# Side-chain swaps in an antibody against ribosomal protein uL24

The antibody covered a surface made mostly of strands on uL24, a protein of the bacterial large ribosomal subunit. Acidic side chains and arginines lay near a pair of loop glycines and an aromatic stretch of tyrosine, histidine and phenylalanine.

Target sequence: MSLKLKRGDTVVVISGKEKGKRGEIERVIPKENRVVVGGVNVRTRHARPSQQNQQGLYHFDAPIDVSNVMLIDPNSGEPTRVGHRFTDSGEKLRVSKKSGKDIDG

Starting antibody Fv: VH: EVQLVESGGGLVQPGGSLRLSCAASGFTFSNYAMNWVRQAPGKGLEWVGQIRRKAVGYTTHYAESVKGRFTISRDDSKNSLYLQMNSLKTEDTAVYYCARQTTSPSTSLLYWGQGTTVTVSS VL: DIVMTQTPLSLSVTPGQPASISCKSSQSLLNIFGYTALNWVLQKPGQSPQRLIYEVSERDSGVPDRFSGSGSGTDFTLKISRVEAEDVGVYYCMQSLSYYTFGQGTKLEIK

Nothing here was measured in a laboratory: all structures and outcomes were computational predictions. Residues were numbered sequentially along each chain, without an antibody numbering scheme. Each variant was compared with the baseline, the best design up to that point, and a swap was carried forward only where stated.

## Heavy-chain N31D

Asn31, in CDR-H1, rested against the target's Gly38 and Gly39. Swapping it for aspartate brought a large predicted loss, and the variant could not be placed reliably. Since the two side chains have similar shapes, the likely cause was a negative charge near an already acidic patch.

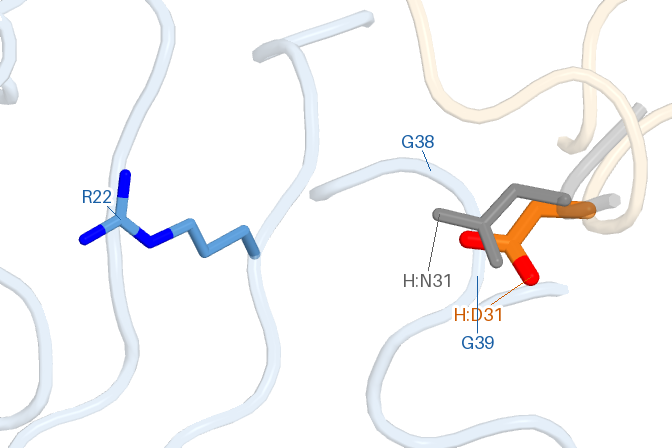
Heavy-chain N31D, with the old side chain in gray, the new one in orange, and target Arg22, Gly38 and Gly39 in blue. Only one of the repeated predictions is pictured each time, with dashes for its possible hydrogen bonds; the text goes by what most predictions agree on, which may be fewer bonds.

## Heavy-chain S104F

Ser104, in CDR-H3, only grazed the target's Arg27 and Val36. With phenylalanine there, the variant ranked about the same. The ring lay against target Val36, Phe60 and Pro63, but heavy-chain Thr103 lost its hydrogen bonds to target Asp61, so the changes may have cancelled out.

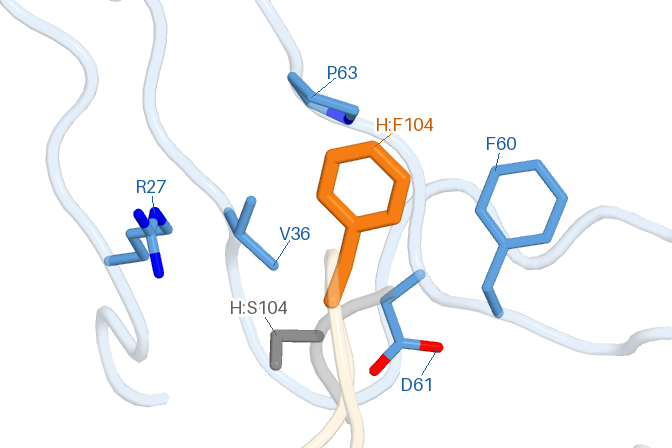
Heavy-chain S104F with target Arg27, Val36, Phe60, Asp61 and Pro63.

## Heavy-chain V56I

Val56, in CDR-H2, leaned on the target's His59. Isoleucine left predicted affinity essentially unchanged. It touched the same histidine, and its extra carbon apparently added little.

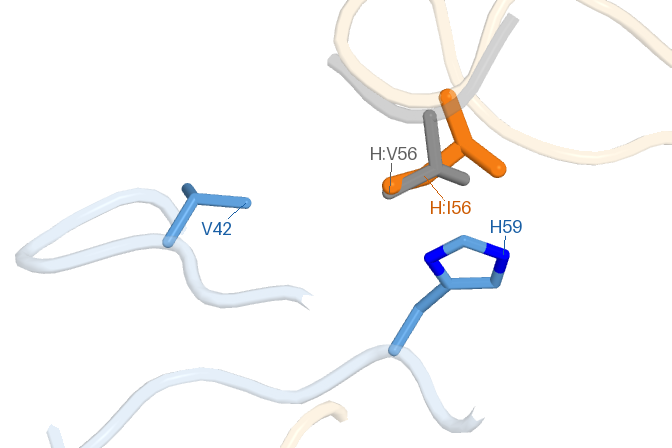
Heavy-chain V56I beside target Val42 and His59.

## Heavy-chain R53P

Arg53, also in CDR-H2, formed a salt bridge with the target's Asp61 and touched its Val42. The proline variant ranked worse. No dependable binding arrangement emerged; proline cannot form the salt bridge, and its ring may also have distorted the loop.

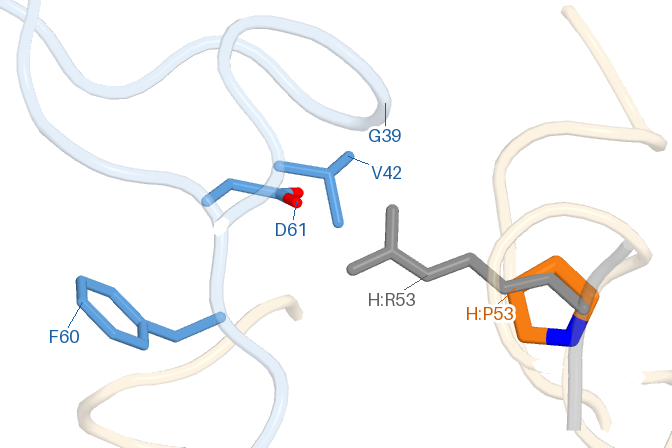
Heavy-chain R53P with target Gly39, Val42, Phe60 and Asp61.

## Heavy-chain Y32K

Tyr32, in CDR-H1, made only glancing contact with the target's Glu24, Glu26 and Gly38. Predicted affinity fell sharply with lysine. The model of the complex was uncertain, and the old contacts did not explain the loss. Perhaps the ring supported the antibody's own loops.

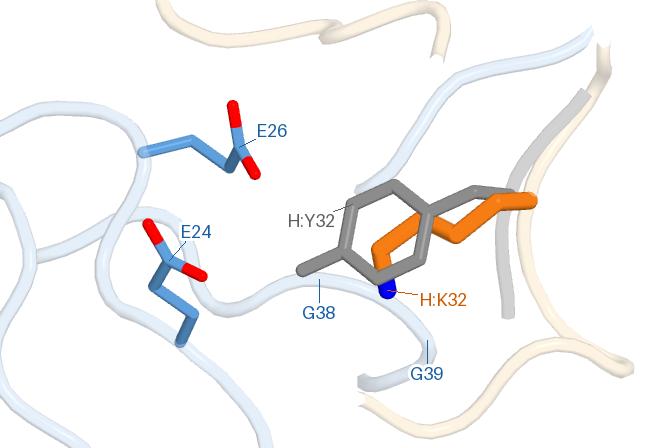
Heavy-chain Y32K laid onto the earlier design's pose, with target Glu24, Glu26, Gly38 and Gly39.

## Heavy-chain T103V

Thr103, in CDR-H3, sat against the target's Asp61 and hydrogen-bonded to it, partly backbone to backbone. Valine, which has a methyl in place of the hydroxyl, ranked better, and this variant became the baseline.

Val103 kept the backbone pairing, nestled against target Glu26, Gly38 and Asp61, and hydrogen-bonded to Glu26 through its backbone. Target Glu24 exchanged its links to heavy-chain Arg100 and Tyr111 for hydrogen bonds with heavy-chain Thr28. The hydroxyl therefore seemed dispensable, and a nonpolar branch of similar size may have fitted more snugly.

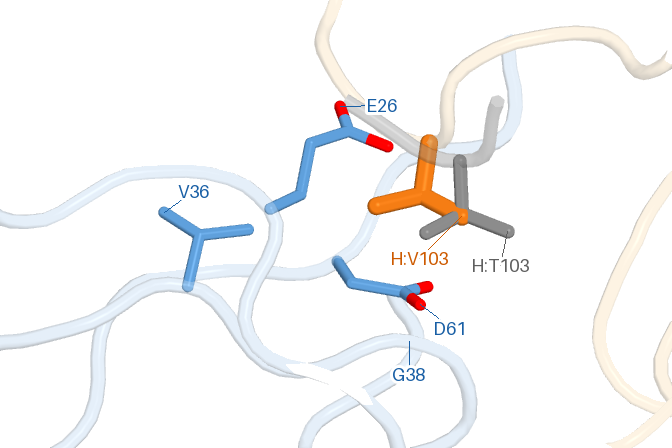
Heavy-chain T103V among target Glu26, Val36, Gly38 and Asp61.

## Light-chain Q27Y

Gln27, in CDR-L1, hydrogen-bonded to the backbone of the target's Gln51 and Gln52. The modelled interaction got weaker with tyrosine. The ring touched Gln52 without those bonds, and several heavy-chain contacts shifted. An amide probably suited this stretch of backbone better.

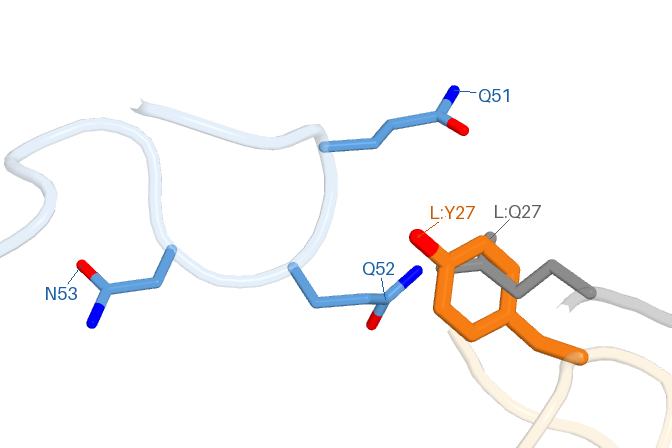
Light-chain Q27Y beside target Gln51, Gln52 and Asn53.

## Heavy-chain R53V

In the baseline, Arg53 still paired with the target's Asp61 and lay against its Val42. The valine variant ranked far worse and had no reliable placement. A short, neutral side chain presumably could not replace the charge pairing.

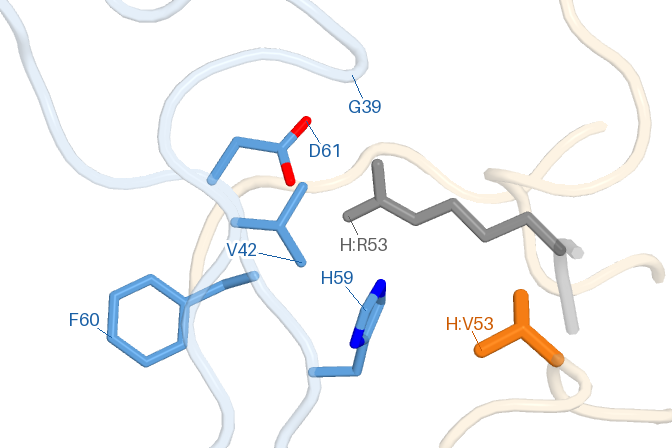
Heavy-chain R53V with target Val42, His59, Phe60 and Asp61.

## Light-chain D60S

Asp60, in CDR-L2, formed a salt bridge with the target's Arg7. Serine produced no clear predicted gain or loss. It had no lasting target contact, while light-chain Tyr99 picked up target Gln54. Either the bridge contributed little or the new contact compensated for it.

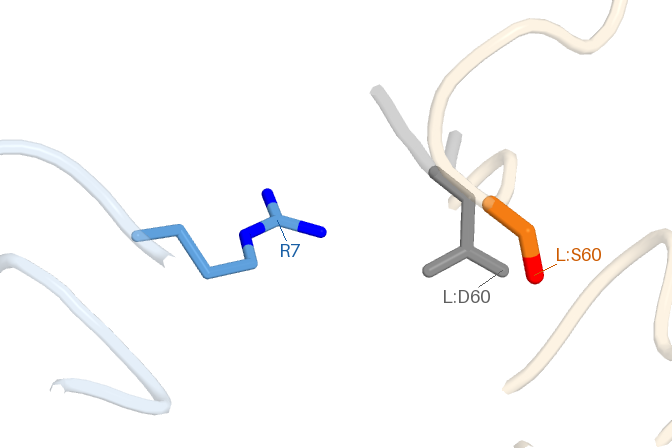
Light-chain D60S with target Arg7.

## Heavy-chain R53W

Tryptophan replaced Arg53, the partner of the target's Asp61 and Val42. This variant was expected to be a much weaker binder, and its position on the target was unresolved. Taken with proline and valine, the result suggested a need for arginine's charge and reach that bulk could not meet.

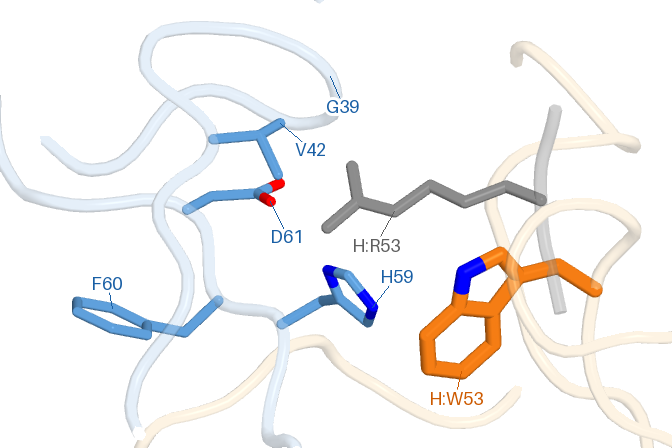
Heavy-chain R53W near target Val42, His59, Phe60 and Asp61.

## Heavy-chain V56Q

Val56, still resting on the target's His59, was swapped for glutamine. Predicted affinity rose, and the swap joined T103V in the baseline.

Gln56 stayed against His59. Heavy-chain Arg100 regained its salt bridge with target Glu24 as heavy-chain Thr28 let go of that residue. Light-chain Ser98 met target Gln52, and heavy-chain Arg53 drew away from target Val42. Since isoleucine had earlier changed little, greater length or polarity may have helped the interface settle, though the local contact alone did not explain the gain.

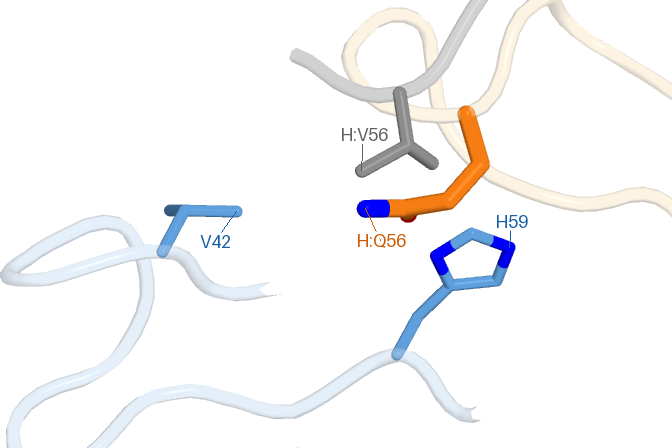
Heavy-chain V56Q beside target Val42 and His59.

## Heavy-chain T107K

Thr107, in CDR-H3, had no persistent contact with the target. Lysine there caused a large predicted loss and left no trustworthy model of the complex. Target contacts offered no explanation, but a long, charged side chain may have disturbed the loop's shape.

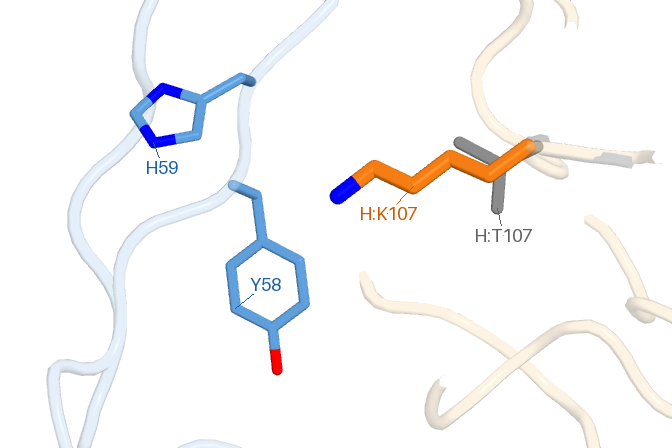
Heavy-chain T107K laid onto the earlier design's pose, with target Tyr58 and His59.

## Heavy-chain N31D with T103V and V56Q

Asn31 now hydrogen-bonded to the backbone of the target's Gly38 while lying against Gly38 and Gly39. Aspartate again ranked far worse, with no settled placement. Unlike asparagine, a charged aspartate side chain cannot donate a hydrogen bond, which may have compounded the charge mismatch.

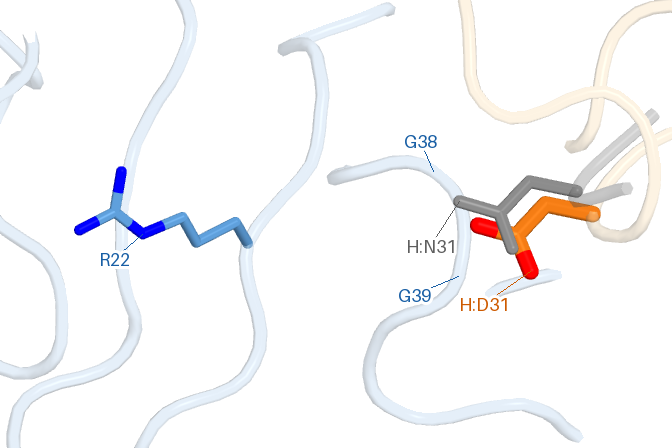
Heavy-chain N31D with target Arg22, Gly38 and Gly39.

## Light-chain Y35F

Tyr35, in CDR-L1, just brushed the target's Arg27. Predicted affinity held about level when its hydroxyl was removed. Phe35 had no consistent target contact, and heavy-chain Leu110 came against target Arg7. The hydroxyl seemed to matter little.

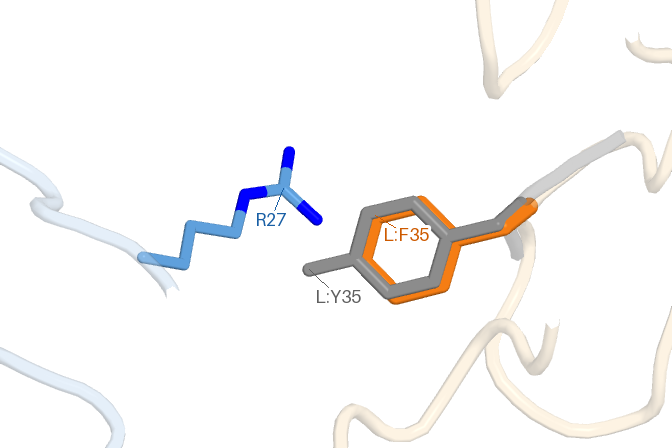
Light-chain Y35F with target Arg27.

## Heavy-chain T102H

Thr102, in CDR-H3, pressed against the target's Glu26. With histidine, the modelled interaction got much weaker. The antibody could not be positioned with confidence, possibly because the ring was too large for the space threonine had occupied.

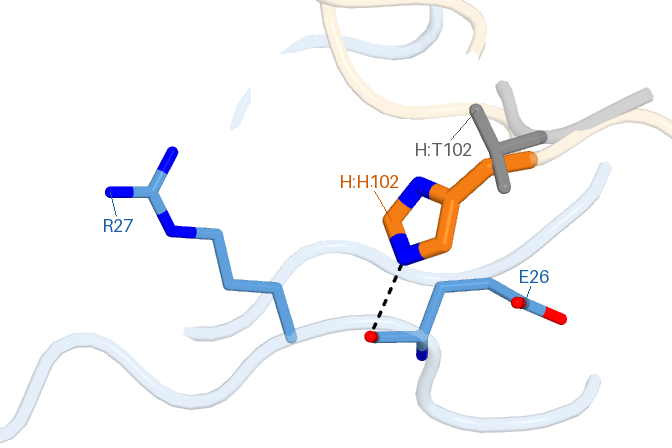
Heavy-chain T102H beside target Glu26 and Arg27.

## Light-chain S98Y

Ser98, in CDR-L3, touched the target's Gln52. The swap to tyrosine gave a predicted loss. Tyr98 met the same residue, so the contacts left the cause unclear, although the extra bulk may have been awkward beside this loop.

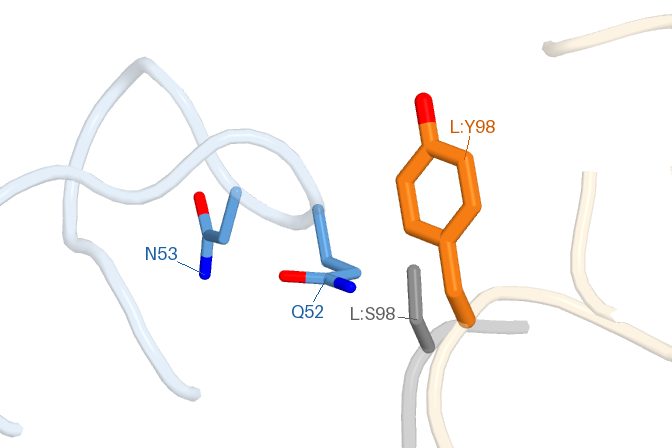
Light-chain S98Y with target Gln52 and Asn53.

## Heavy-chain S104F with T103V and V56Q

In this baseline, Ser104 hydrogen-bonded to the target's Glu26 through both backbone and side chain. The phenylalanine variant ranked far worse.

The ring reached target Phe60, but the bonds to Glu26 disappeared. Heavy-chain Val103 also lost its backbone pairing with target Asp61, and heavy-chain Pro105 came away from Phe60. The same swap had been neutral in the starting design, probably because serine then had less to give up. A swap's effect could thus depend on the changes made before it.

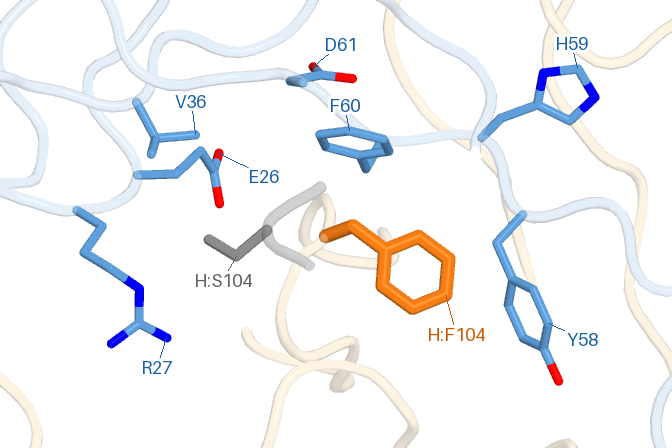
Heavy-chain S104F with target Glu26, Arg27, Val36, Phe60 and Asp61.

## The final design

The best design carried heavy-chain T103V and V56Q. It ranked far better than the start, and its interface was predicted with moderate confidence.

Final sequence: VH: EVQLVESGGGLVQPGGSLRLSCAASGFTFSNYAMNWVRQAPGKGLEWVGQIRRKAQGYTTHYAESVKGRFTISRDDSKNSLYLQMNSLKTEDTAVYYCARQTVSPSTSLLYWGQGTTVTVSS VL: DIVMTQTPLSLSVTPGQPASISCKSSQSLLNIFGYTALNWVLQKPGQSPQRLIYEVSERDSGVPDRFSGSGSGTDFTLKISRVEAEDVGVYYCMQSLSYYTFGQGTKLEIK

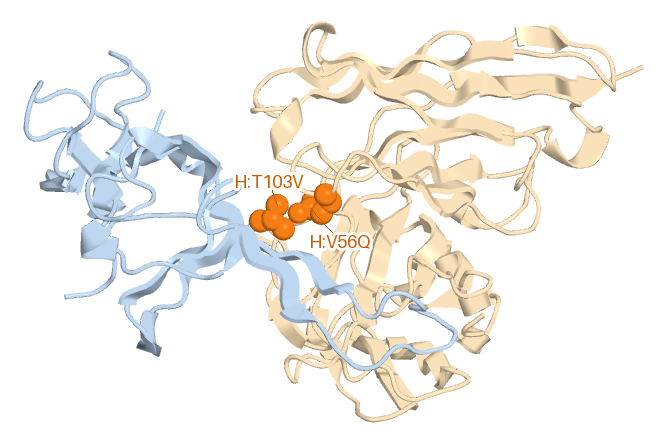
The whole final complex, with the target in pale blue, the binder in pale orange and the side chains that differ from the start as orange spheres.

## What this target wanted from a binder

The predictions favored a compact heavy-chain CDR-H3 against the target's Glu26 and Asp61: threonine at 102, a nonpolar valine at 103 with its backbone paired to Asp61, and a small hydrogen-bonding serine at 104. Elsewhere on the heavy chain, they favored a neutral amide at 31 against the glycine loop, arginine at 53 opposite target Asp61, and glutamine at 56 beside target His59.

Heavy-chain Pro105 and light-chain Ile32 and Phe33 covered the target's aromatic stretch, while heavy-chain Arg100 and light-chain Glu55 supplied salt bridges, but none of these was varied. Light-chain Asp60 and the hydroxyl of light-chain Tyr35 appeared dispensable.

The swaps to avoid, by these predictions, put a negative charge at heavy-chain 31, removed heavy-chain Arg53, or introduced lysine at heavy-chain 32 or 107, even though those two positions had little or no target contact. Aromatic rings were also disfavored at light-chain 27 and 98, at heavy-chain 102, and at heavy-chain 104 once its serine had engaged the target's Glu26.